Side chain swaps in a minibinder for a ribosomal subunit interface protein

The starting design was a 94-residue minibinder, modeled with its loops against the strands of a ribosomal subunit interface protein from Chitinophagaceae and its helix beside a target helix.

Target sequence: MAFRFESMIIEIHAPHSEVNESILKPVKEKVLSFSHLIKDVVKAEIILREDATASPQESKVCEIRLTLYGDCLFVHRRSGSFNESACLAVDELERAVLLQAKLQHGLPDQITSTVKV

Starting binder: GVSLPVTYEVEGYTVEASYSDYERYARLSVYDEDGELIYRLEGFVIRNGEYYDNFNNEELEVDTEEEALEEFLRRGRRRVRRRLRRLRERLRRS

Backbone model:
Amino acid sequence: MAFRFESMIIEIHAPHSEVNESILKPVKEKVLSFSHLIKDVVKAEIILREDATASPQESKVCEIRLTLYGDCLFVHRRSGSFNESACLAVDELERAVLLQAKLQHGLPDQITSTVKV
Amino acid sequence: GVSLPVTYEVEGYTVEASYSDYERYARLSVYDEDGELIYRLEGFVIRNGEYYDNFNNEELEVDTEEEALEEFLRRGRRRVRRRLRRLRERLRRS
């Protein structure tokens, strides 16, 4: 197996939750993959917290802060479970990462090729 | 008072401040001169008694939704300007 260098640090902060590490593995793997889409990713902070003031359906919060060199992307999703919230947050972060990739590769000329209807 | 959506210009780019598809978040969408979306910012919470800047991981020190909206617009404009300066520097190759 080839040796890989990873330039991204992932931190998980779940001070008030009993979240199993196996549930978070797919989320961590997806977040790590973003370093292949954009350059200068330094760190990802995944925060799982419960909002006691929200309804049970919106009480499990996943926040993700992606630190780049000189910049920051942030997403936030809520649901009734940490797993769902984490998956939703990662999907939203991917959208933000794709927009950032367009900035790093120049002007957004790819949008015109995808608008057909 | 001021209510969303609001549109304004920053250095030739159009910025739309609106509520996100997720009700509690506010969004800034930045469009270039051709109308293409080039940057989006969704880390501010300014509704329902929650006033938060998640980019700096801090509560907005405001008492009302109207004050939170004003702070969102002020901080949002600053972050958009910073991002656009970085983009311009890369394009100019100086």

Binder residues Y22, R24 and Y25 faced a largely polar patch around the target's D51, E58, H76 and R78, while binder N54 and F55 rested on target F74. From the binder's helix, R83 and R86 paired with target D71, and L87 met target L103. All structures and binding effects described here are computed estimates, and none has been tested by experiment.

The first mutant carried Y22K, replacing a loop tyrosine that hydrogen bonded to target E58 and lay against both E58 and R78. The predicted effect was positive, making this the parent, the design on which the next mutant was built and against which it was judged. The lysine still touched E58, the binder shifted, and its R90 formed a salt bridge with target D40. A flexible, positive side chain may suit the acidic E58 while letting the binder settle differently.

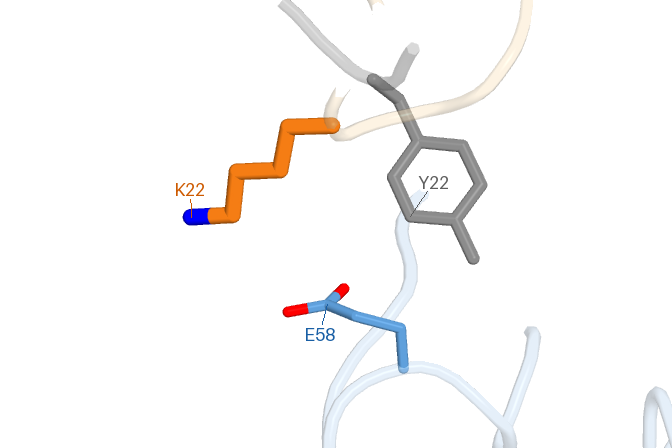
Y22K beside target E58, with the old binder laid onto the new pose, the old side chain in gray, the new one in orange and the target residue in blue. Dashes in these pictures mark polar contacts in a single prediction; only those that persist from model to model count as bonds in the text.

Next came I38F and Y39S together, in the binder's fourth strand. I38 had rested on target L103, while Y39 only grazed L99, Q100 and L103. The pair was predicted to boost binding and was kept. F38 stayed against L103, S39 just brushed L99, and binder Y25 gained a hydrogen bond to target H76. Phenylalanine may cover the leucine better, or serine may relieve crowding, but neither swap was tried alone.

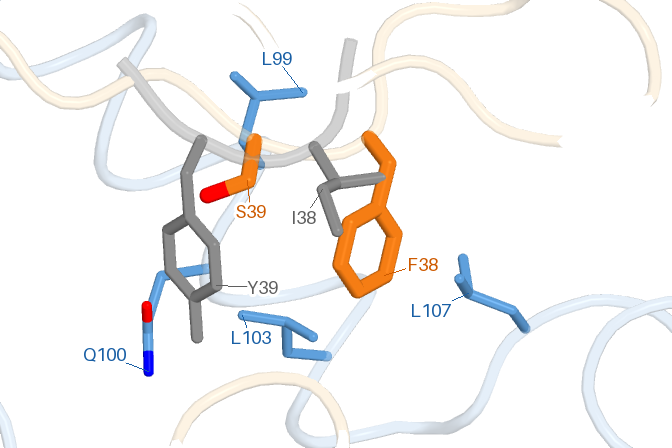
I38F and Y39S with target L99, Q100, L103 and L107.

G43F put a large ring on a loop glycine that had only skimmed target F74. This mutant was expected to be a much weaker binder and was dropped. F43 found no lasting partner, the pose moved, and binder Y25 and F55 both came away from F74. The loop probably needs the small size or backbone freedom of glycine.

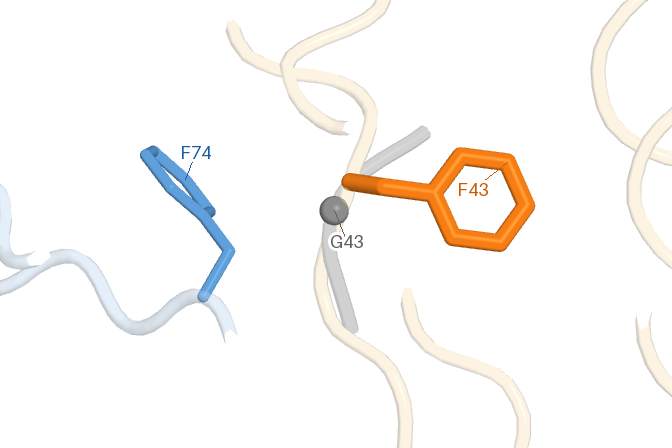
G43F near target F74.

D34L exchanged an acidic loop residue, which had no consistent contact with the target, for a hydrophobic one. The swap was predicted to be helpful and joined the parent. L34 made no consistent contact either, but binder E23 gained a backbone hydrogen bond to target H76 and contact with R77, and binder R40 paired with target E92. Any benefit seems indirect, perhaps through loop shape or overall charge.

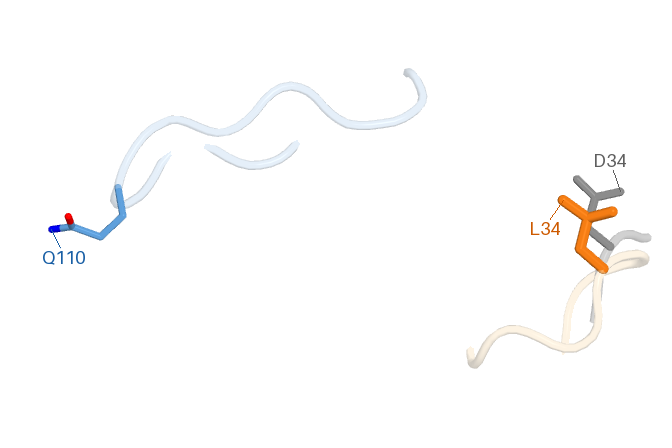
D34L with target Q110.

F38W enlarged the strand residue lying on target L103. The predicted effect was negative, so phenylalanine stayed. Tryptophan reached target L99 as well as L103, but contacts elsewhere rearranged, and binder R24 lost its salt bridge to target D51. The bigger ring may have gained local contact at the expense of the wider fit.

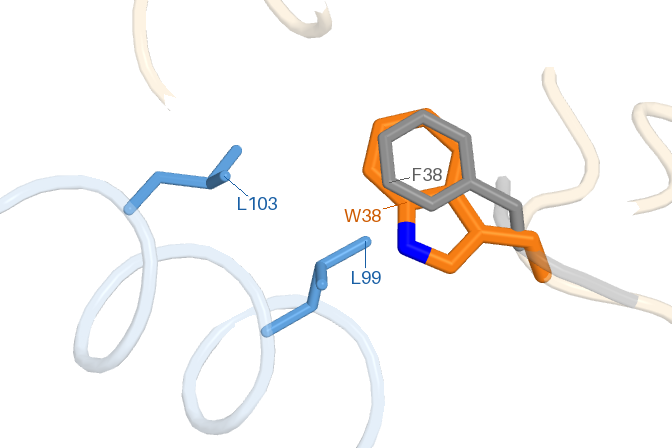
F38W beside target L99 and L103, with the old binder laid onto the new pose.

In the binder's helix, R83F replaced an arginine that formed a salt bridge with target D71, hydrogen bonded to the backbone of C72 and leaned on L103. It was predicted to diminish binding sharply and was set aside. The mutant could not be placed on the target with confidence. Phenylalanine offers a greasy surface but has no charge or side chain hydrogen bond donor, which likely explains the loss.

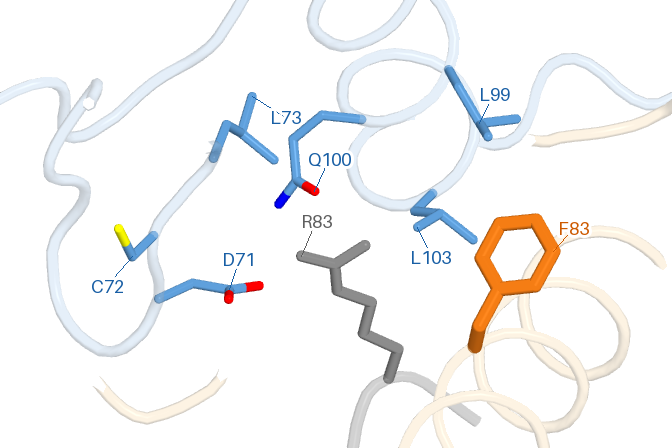
R83F among target D71, C72, L73, L99, Q100 and L103.

One turn along the helix, L87V shortened a leucine that lightly touched target L103 in the parent. The predicted effect was strongly negative, and leucine was retained. Valine did sit against L103, but binder E23 and Y25 lost their hydrogen bonds to target H76, and binder R40 parted from target E92. Valine branches next to the backbone, a shape that helices accommodate less well, and this may have disturbed how the binder sat.

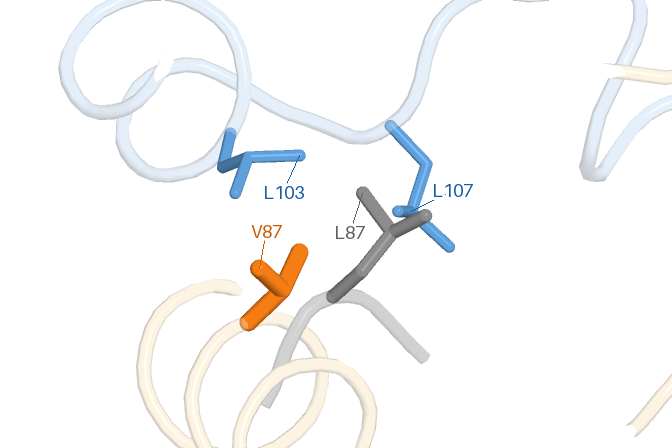
L87V near target L103 and L107, with the old binder laid onto the new pose.

K22Y restored the original tyrosine where lysine now made only glancing contact with target E58 and R78. The result was expected to be a far weaker binder, so lysine remained. Tyrosine recovered its hydrogen bond to E58 and its packing against E58 and R78, but binder R24 slipped off R78, and binder E23 lost its backbone bond to target H76. As in the first comparison, the ring's own contacts seemed to come at a cost elsewhere.

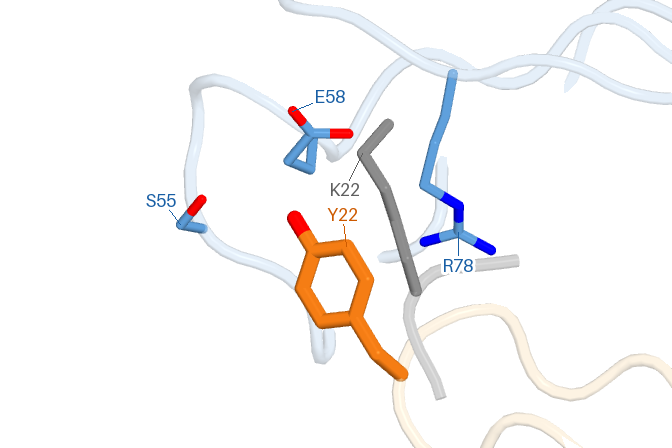
K22Y with target S55, E58 and R78, the old binder overlaid on the new pose.

Y25I and R90Q changed two separate regions. The loop tyrosine had hydrogen bonded to target E63 and H76 and rested on F74 and H76, while the helix arginine lay along target Q104 and H105. Together they were predicted to be very harmful, and neither was kept. No reliable bound arrangement emerged. Losing the tyrosine's ring and hydroxyl is a plausible cause, though the share due to R90Q cannot be separated.

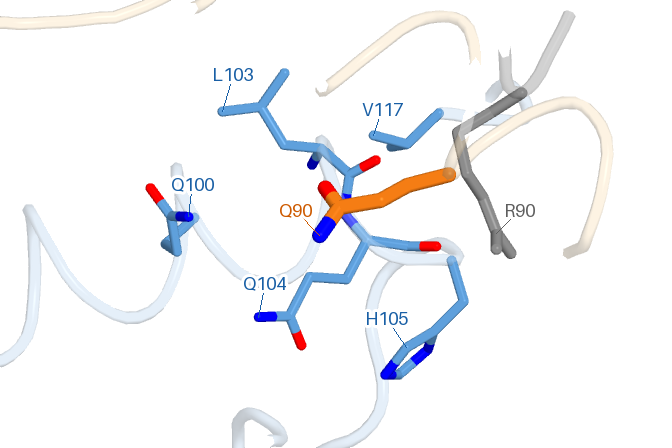
R90Q near target Q100, L103, Q104, H105 and V117, with the mutant laid onto the parent's pose.

R24Q neutralized a loop arginine that paired with target D51 and touched A54 and the similarly charged R78. This was predicted to diminish binding greatly, and the parent stood. The model gave no trustworthy placement for the mutant. Glutamine cannot form a salt bridge, so the attraction to D51 probably mattered more than any repulsion from R78.

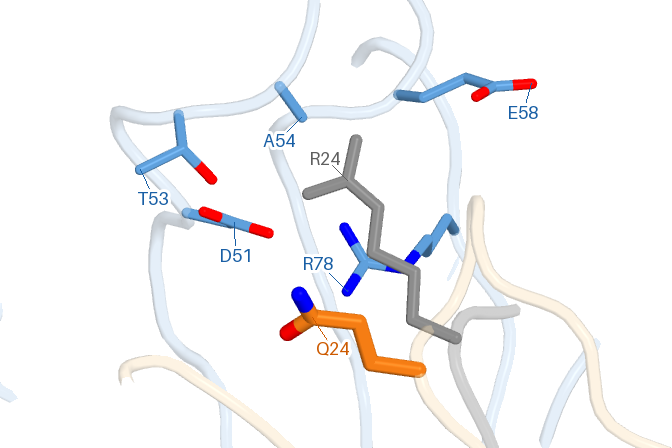
R24Q with target D51, T53, A54, E58 and R78.

Another mutant combined E42S with R83F, removing the loop glutamate that paired with target R77 and the helix arginine that held target D71 and C72. It was expected to be a much weaker binder and was discarded. Its position on the target was uncertain. R83F had done much the same alone, so this says little about serine at binder position 42.

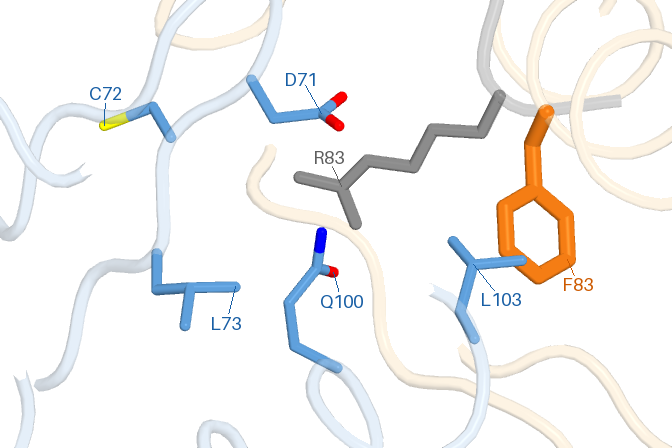
R83F in the double mutant, with target D71, C72, L73, Q100 and L103.

R24Y put an aromatic ring in place of the loop arginine that bridged to target D51 and lay against A54 and R78. The predicted effect was strongly negative, and arginine stayed. Tyrosine merely brushed R78, while binder E23 and Y25 lost their hydrogen bonds to target H76. Taken with R24Q, this suggests that neither polarity nor bulk can stand in for the positive charge.

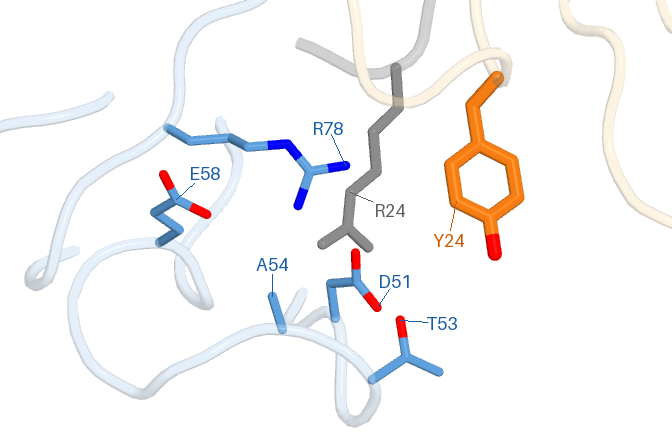
R24Y with target D51, T53, A54, E58 and R78.

L87I changed the shape, but not the size, of the helix leucine that grazed target L103. The swap was predicted to be very harmful and was left behind. Isoleucine settled against L103, but binder R83 lost its own contact there. Since isoleucine and valine both branch next to the backbone, shape seems a likelier explanation than size for the preference for leucine.

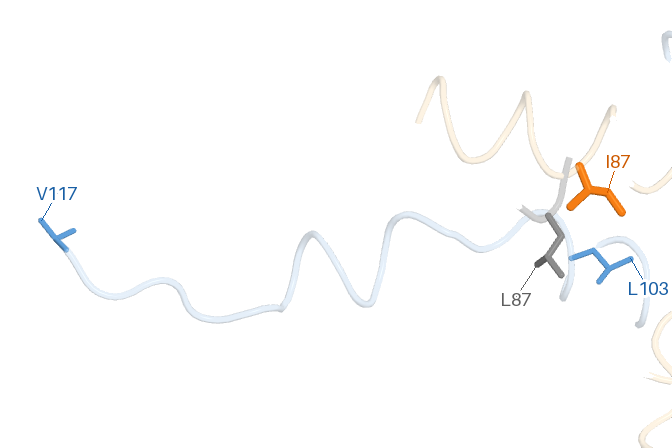
L87I near target L103 and V117.

R24Y was then paired with E42H, replacing the loop residues that formed salt bridges with target D51 and R77, respectively. The combination was predicted to diminish binding severely and was not carried forward. There was no dependable pose from which to read new contacts. Losing R24 could account for the outcome, leaving the histidine's effect unknown.

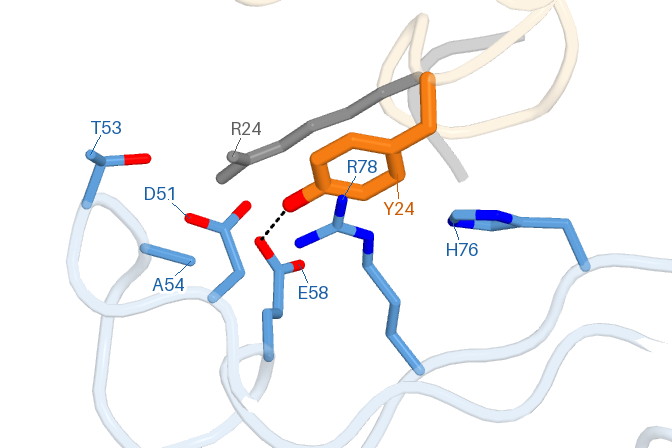
R24Y in the double mutant, with target D51, T53, A54, E58, H76 and R78.

V45Q placed a longer, polar side chain at a loop position with no regular target contact. It was predicted to boost binding, and the mutant became the parent. Glutamine just reached target R49. Binder Y25 gained a hydrogen bond to R49 and gave up the one to target H76, which now bonded to binder E42. An amide may suit this charged neighborhood better than valine does, although so light a touch does not fully explain the gain.

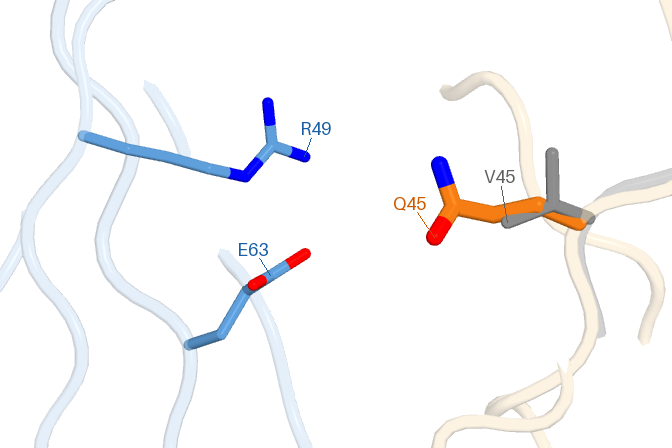
V45Q beside target R49 and E63.

F38W was tried on this parent too, again replacing the strand phenylalanine that rested on target L103. The swap was predicted to be harmful and was not kept. Tryptophan held on to L103, but binder L37, R83 and R90 lost their packing against target L99, L103 and H105, respectively. In both settings, the larger ring appeared to unsettle other parts of the interface.

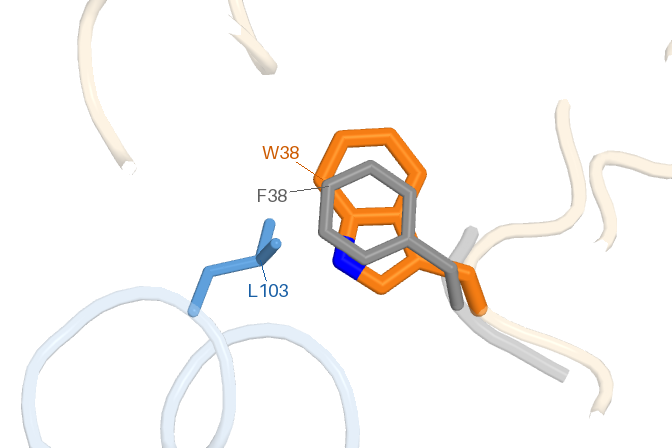
F38W against target L103.

The best design overall was the V45Q mutant, which also carried Y22K, D34L, I38F and Y39S. It was expected to be a much stronger binder than the start, and its interface was modeled with confidence.

Final binder: GVSLPVTYEVEGYTVEASYSDKERYARLSVYDELGELFSRLEGFQIRNGEYYDNFNNEELEVDTEEEALEEFLRRGRRRVRRRLRRLRERLRRS

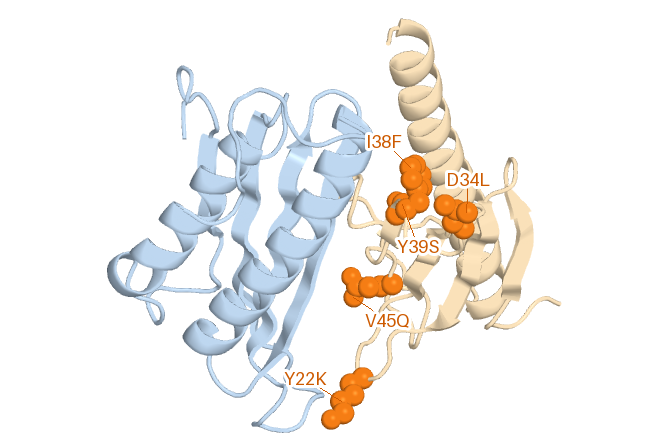
The whole final complex, with the target in pale blue, the binder in pale orange and the side chains that differ from the start as orange spheres.

Against this target, the predictions favor arginines at binder positions 24 and 83, matched to the acidic loop residues D51 and D71 of the target. In the final model, binder R79 also paired with D71, and binder E23 with target R78. Aromatic residues covered the target's strands, with binder Y25 and F55 on F74 and the tyrosine also bonding to target R49 and E63. Around them, the polar binder residues E42, N54 and N57 supplied hydrogen bonds to target H76 or R65.

At the target's helix, the predictions favor well-fitted hydrophobic side chains: binder L37 on target L99, and binder F38 (introduced with S39) and L87 around target L103, with binder R90 alongside. Near the edges, they favor lysine at binder position 22, leucine at 34 and glutamine at 45. They argue against removing the charge at 24 or 83, and against tyrosine at 22, tryptophan at 38, a bulky ring at 43, and valine or isoleucine at 87. Several of those swaps increased local contact while lowering predicted binding, so a side chain is best judged by what happens across the whole interface.